Researcher: The target is the flagellar protein FliT from an unclassified Halomonas.

Target sequence: MTPVENVVAAYEKLLAHSTSRLALAREGHWAQLAQQEADYLAEVESLKTLEARYQRAIEGNTAGVRRKAALIERILKQDRQIQQLAASHRDELRDLMDDSRHRRDLSKLYSAGAGIPSDNQGLR

Starting minibinder: MSDLSLEEQIEVLDRIIAAYPFAEQSDEAITLAAFGLPKGEIRAGLRSGKSLAEAVEESDRRRRQ

Modeller: All structures and binding outcomes here are computed predictions, with no experiment behind them.

Researcher: What does Y20→L do, in the loop after the binder's first helix?

Modeller: The modelled interface improves, making this the baseline. Leucine keeps tyrosine's contacts with target D79 and Q83 and adds I82, which may suit an aliphatic side chain. Binder F22 gains a backbone hydrogen bond to target D79, though binder E28 and L32 leave target K48.

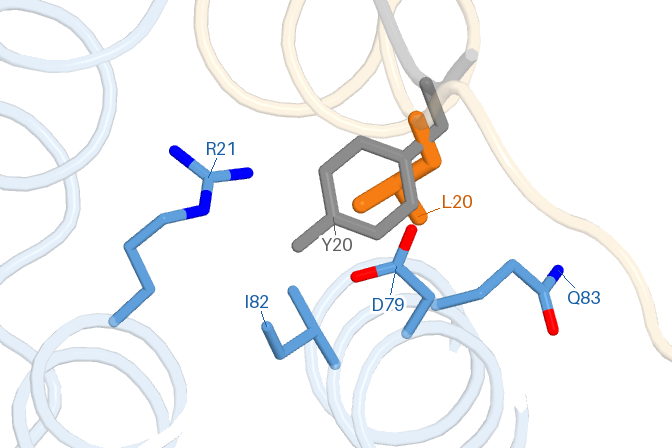
Y20→L beside target R21, D79, I82 and Q83, with the old side chain gray, the new one orange and target residues blue. Here and below, any dashes link polar atoms that lie close in one sampled model; the text counts only contacts that most of the models share.

Researcher: And E57→D, in helix 4?

Modeller: Predicted affinity is about the same, so E57 stays. Both acids lie against target R66 and form a salt bridge with it, so the shorter reach seems sufficient.

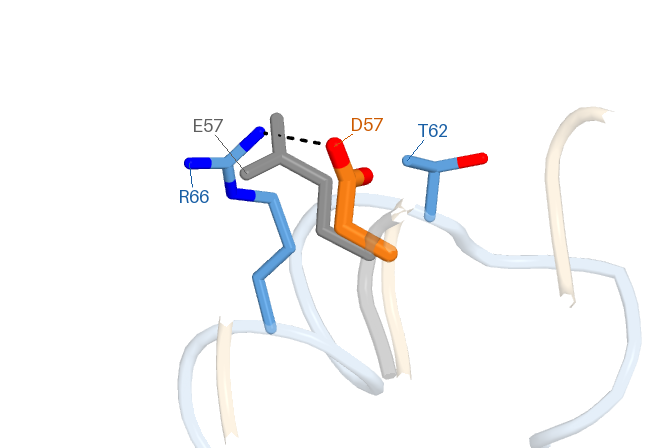
E57→D with target T62 and R66.

Researcher: What about D14→E/I17→Y, in helix 1?

Modeller: The modelled interface deteriorates. Aspartate formed salt bridges with target R90 and R94, whereas glutamate keeps only the R94 bridge. Tyrosine gives up isoleucine's contact with target A86 and gains a backbone hydrogen bond to Q83. Binder F22 also loses target D79. Either mutation could be responsible, and neither is kept.

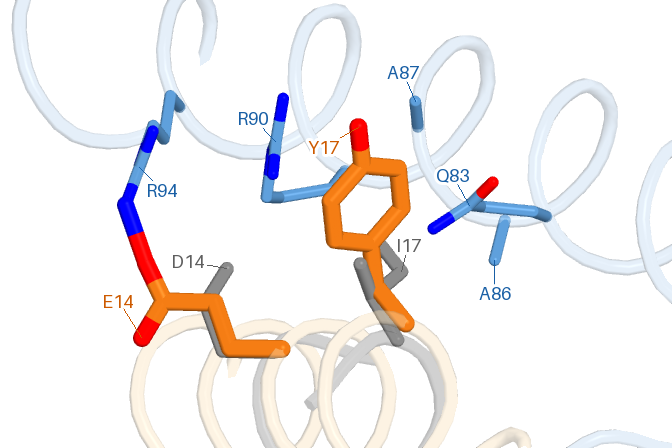
D14→E/I17→Y with target Q83, A86, A87, R90 and R94.

Researcher: How does I10→E/F22→N fare?

Modeller: Predicted affinity is far lower, and the binder has no reliable placement. In the baseline, I10 rests on target R90, L93, R94 and M97, while F22, in the loop, meets target L14, V44, I75, L76 and D79. Polar replacements probably suit these largely hydrophobic patches poorly, but their effects can't be separated.

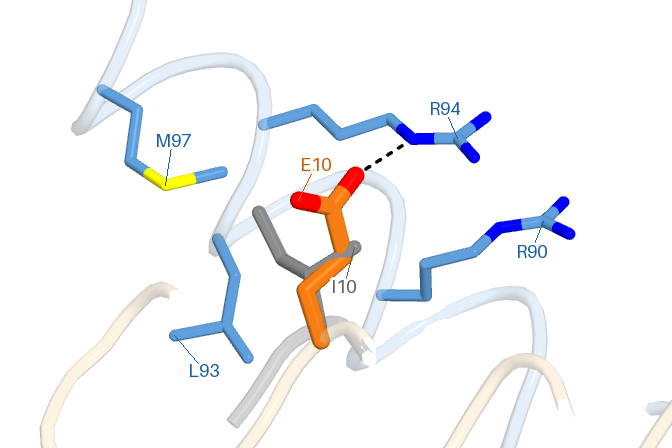
I10→E with target R90, L93, R94 and M97.

Researcher: What happens with I16→Y, in helix 1?

Modeller: Predicted affinity drops, and the binding arrangement becomes uncertain. Isoleucine nestles against target W30, L33 and A34, where a larger ring with a polar hydroxyl may not fit. I16 stays.

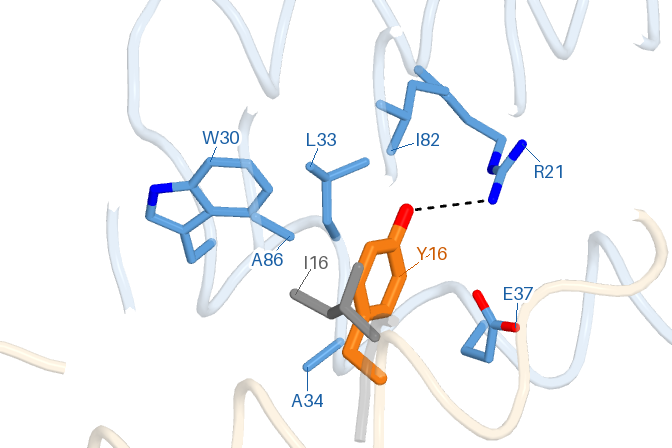
I16→Y near target W30, L33, A34 and E37.

Researcher: And L20→Y/F22→I?

Modeller: The modelled interface deteriorates, leaving no trustworthy pose. This undoes the leucine that reached target I82 and removes the ring from the patch around target V44 and I75. Tyrosine at 20 has already fared worse than leucine, so the isoleucine's share is unclear.

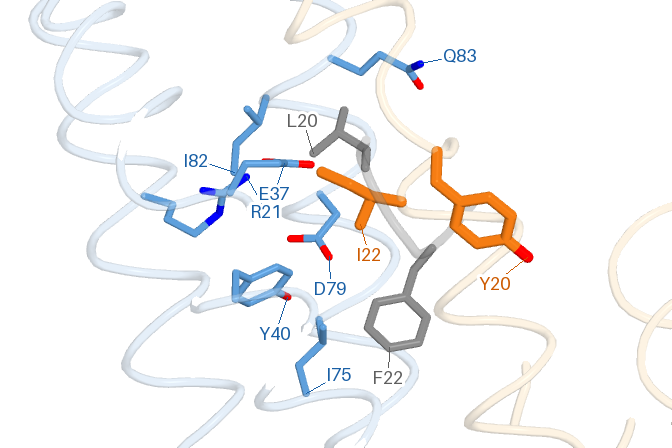
L20→Y/F22→I near target Y40, I75, D79, I82 and Q83.

Researcher: What does L6→W do, at the start of helix 1?

Modeller: Predicted affinity hardly changes. Tryptophan keeps leucine's contacts with target L96 and M97 and adds L93. There appears to be room for bulk but no reward for it, and L6 remains.

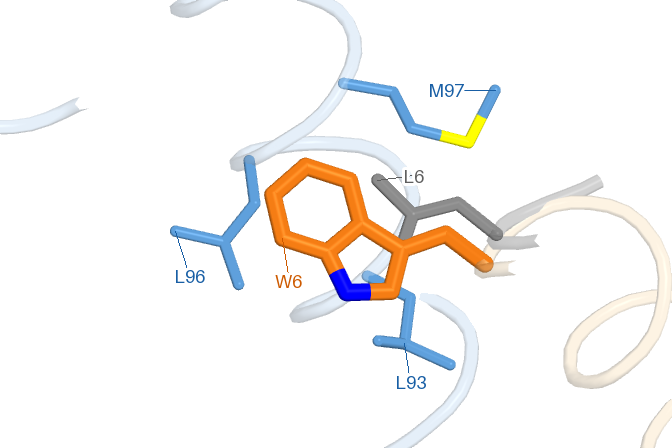
L6→W with target L93, L96 and M97.

Researcher: What about F22→L alone?

Modeller: Predicted affinity is lower. Of phenylalanine's partners on the target, leucine retains only I75, losing L14, V44, L76 and D79, including the backbone hydrogen bond. Being hydrophobic seems insufficient here, and the ring's size and shape probably matter. F22 stays.

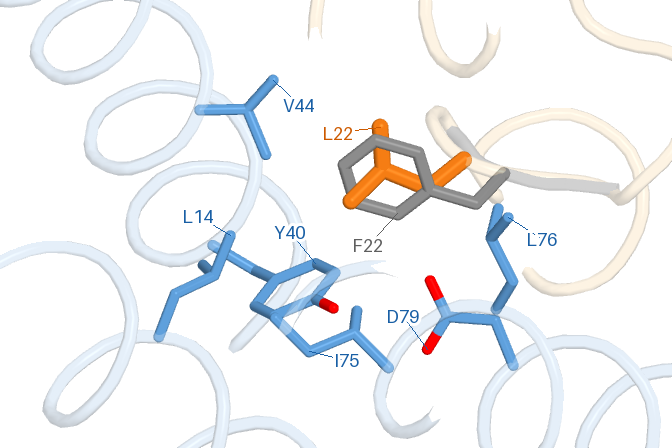
F22→L with target L14, Y40, V44, I75, L76 and D79.

Researcher: And A19→E, at the end of helix 1?

Modeller: The modelled interface holds steady. Glutamate touches target E37 as alanine did, now bringing like charges together, and binder P21 loses target V44. These contacts don't explain why there is no penalty. The baseline keeps alanine.

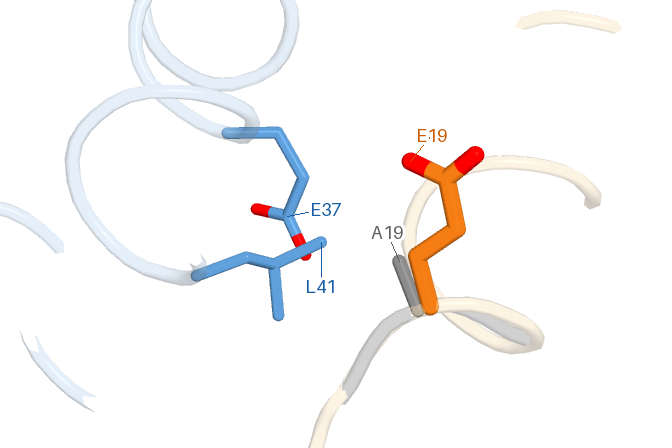
A19→E with target E37 and L41.

Researcher: What comes of L37→F, in the loop after helix 2?

Modeller: There is little change in predicted affinity, so it isn't adopted. Leucine has no consistent partner, while phenylalanine reaches target V65, apparently too peripheral a contact to matter.

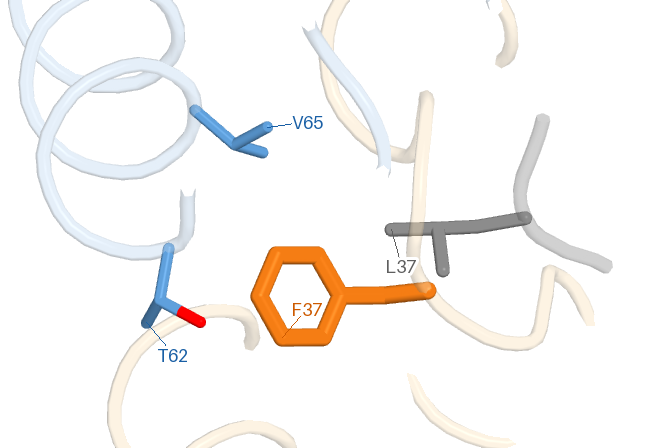
L37→F with target T62 and V65.

Researcher: How about F35→G/D60→Q?

Modeller: The modelled interface improves, and both join the baseline. In the loop, phenylalanine lay against polar target residues E51 and Q55, whereas glycine only grazes E59 and K68. In helix 4, aspartate hydrogen-bonded to target T62, and glutamine bonds to its backbone and rests against it. Binder A33 also gains target A69. Shedding a poorly matched ring or lengthening the polar side chain could each help, but neither is tested alone.

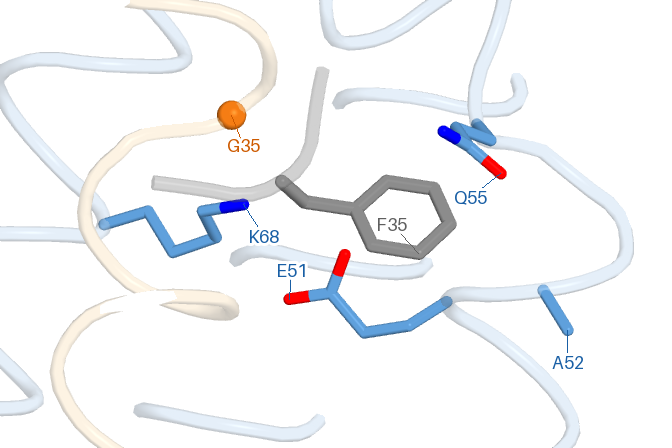
F35→G with target E51, A52, Q55 and K68.

Researcher: What does A53→V do, in helix 4?

Modeller: Predicted affinity is higher, and valine is carried forward. Alanine touched target A70, with a backbone hydrogen bond to E73. Valine covers both A69 and A70, whose small side chains plausibly leave room for its branches. Binder F22 also picks up target L14, while binder A23 and A33 lose target Q83 and A69, respectively.

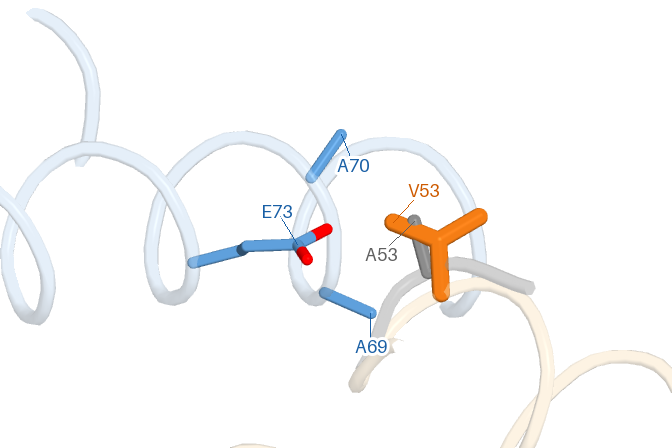
A53→V with target A69, A70 and E73.

Researcher: And A29→V, in helix 2?

Modeller: The modelled interface improves greatly, giving a new baseline. Valine's own contacts don't explain it: alanine sat against target L76, and valine merely brushes I72 and L76. However, binder A23 gains target D79 and Q83 and a backbone hydrogen bond to R80, while binder F22 leaves target L76. The added bulk may reseat the neighbouring loop.

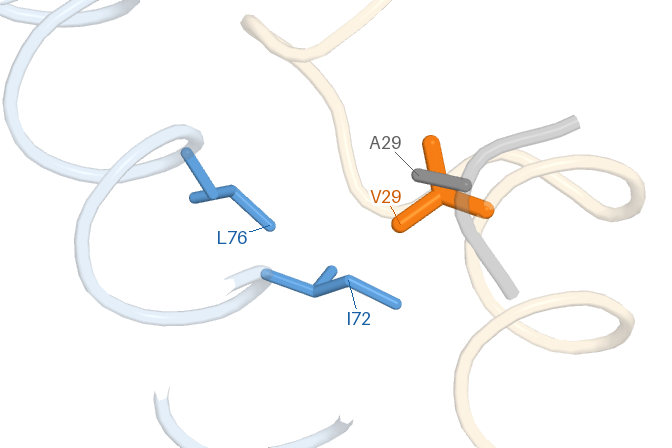
A29→V with target I72 and L76.

Researcher: What about L52→M, in helix 4?

Modeller: Predicted affinity stays about level, so leucine remains. Methionine keeps the contact with target E73 and adds I72. It gains a backbone hydrogen bond to E73 as binder V53 loses its own, which may amount to an even trade.

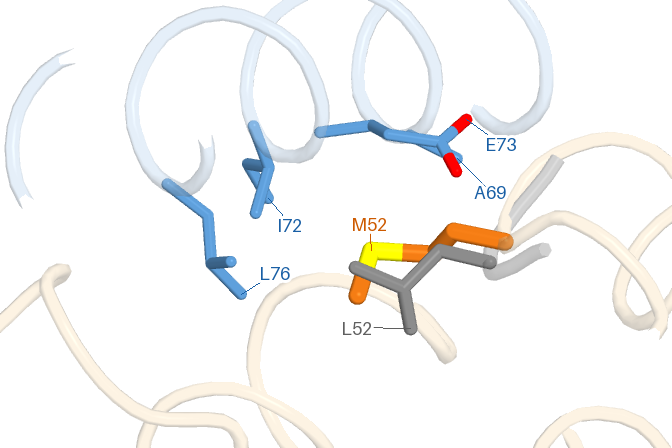
L52→M with target A69, I72, E73 and L76.

Researcher: How does L32→Q/L52→E turn out?

Modeller: The modelled interface deteriorates sharply, with no dependable pose. In the baseline, L32 in helix 2 touches target E51 and makes a backbone hydrogen bond to K68, while L52 lies against target E73. Glutamate there could repel E73, and losing both leucines might loosen the binder's fold. The pair doesn't reveal which matters.

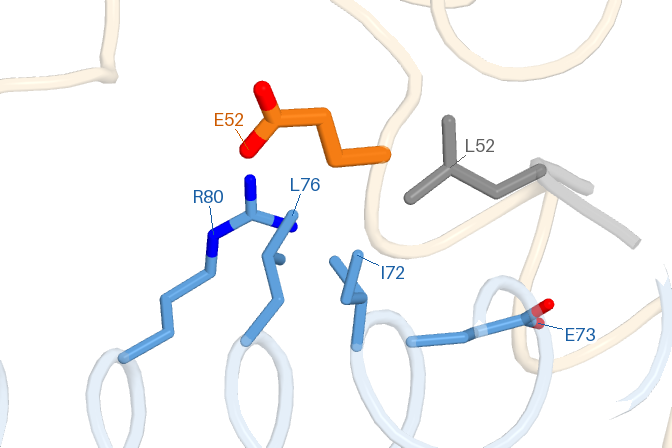
L52→E, with the variant laid onto the earlier design's pose, near target I72, E73, L76 and R80.

Researcher: And I10→M?

Modeller: Predicted affinity is essentially unchanged, and I10 stays. Methionine preserves contact with target R90, L93 and R94 but loses M97. Another nonpolar chain seems able to cover the leucine and the arginines' carbon stems.

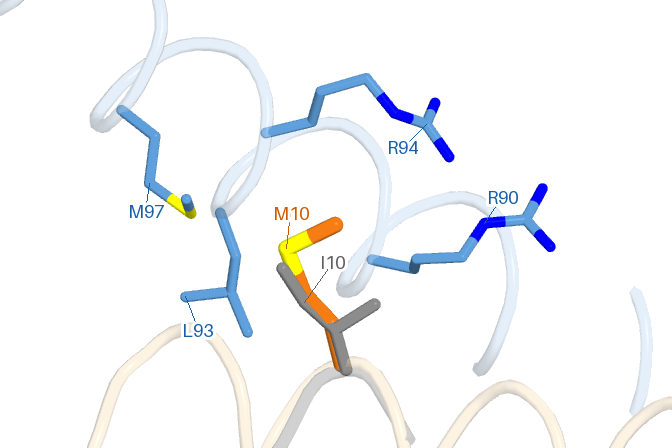
I10→M with target R90, L93, R94 and M97.

Researcher: What does I17→Y/F22→V do?

Modeller: Predicted affinity falls a long way. Tyrosine again makes a backbone hydrogen bond to target Q83, but loses isoleucine's contacts with A86 and R90. Valine keeps none of phenylalanine's packing, and binder A23 loses target D79 and R80. An emptied hydrophobic patch is a likely contributor, though tyrosine may share the blame. Neither is kept.

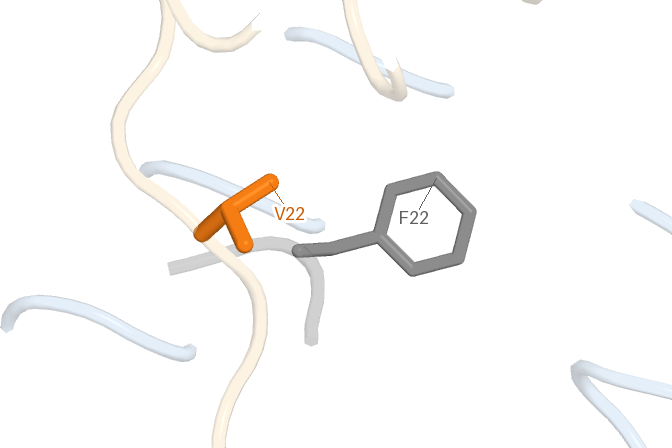
F22→V, with the old binder laid onto the new pose and no target residue close enough to draw.

Researcher: And P21→F/F22→N?

Modeller: The modelled interface deteriorates severely, so the baseline stands. Proline touched target L41 and V44, while the new ring at 21 meets V44 and L76, with a backbone hydrogen bond to D79. Asparagine only skims L76 and D79, abandoning target L14, V44, I72 and I75. Binder R15 also loses its salt bridge to target E37. A ring one position earlier apparently cannot stand in for F22, though losing proline's rigidity may hurt too.

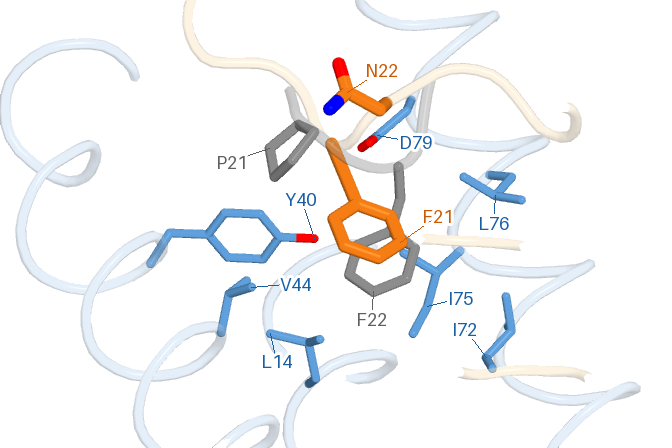
P21→F/F22→N with target L14, Y40, V44, I72, I75, L76 and D79.

Researcher: Which design comes out best overall?

Modeller: The one carrying Y20→L/A29→V/F35→G/A53→V/D60→Q. Its predicted affinity is far higher than the starting design's, and its interface is modelled with confidence.

Final sequence: MSDLSLEEQIEVLDRIIAALPFAEQSDEVITLAAGGLPKGEIRAGLRSGKSLVEAVEESQRRRRQ

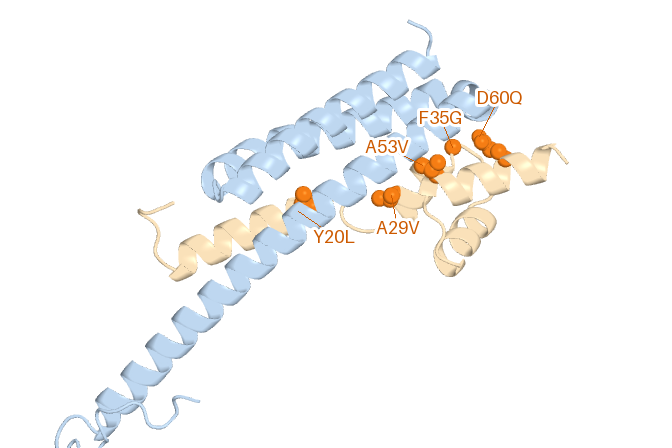
The final complex, with the target pale blue, the binder pale orange and side chains that differ from the start as orange spheres.

Researcher: So what does this target want from a binder?

Modeller: The predictions favor phenylalanine at binder position 22, against target L14, V44, I72 and I75, and leucine at 20, reaching target I82. Along helix 1, they favor nonpolar side chains at 10, 13, 16 and 17, covering the target surface from W30 to M97. Beside these, binder D14 pairs with target R90 and R94, and binder R15 with target E37, although L13 and R15 are never varied.

Valine is preferred to alanine at 53, over target A69 and A70, and at 29, perhaps indirectly. Glycine at 35 and glutamine at 60 are supported only as a pair. Positions 6, 19, 37 and 57 tolerate the substitutions tried without gain, as 10 and 52 tolerate methionine.

The predictions argue against a smaller side chain at 22 and tyrosine at 16 or 20. Tyrosine at 17 and polar replacements at 10, 32 and 52 also look best avoided, though that evidence comes only from combined mutations.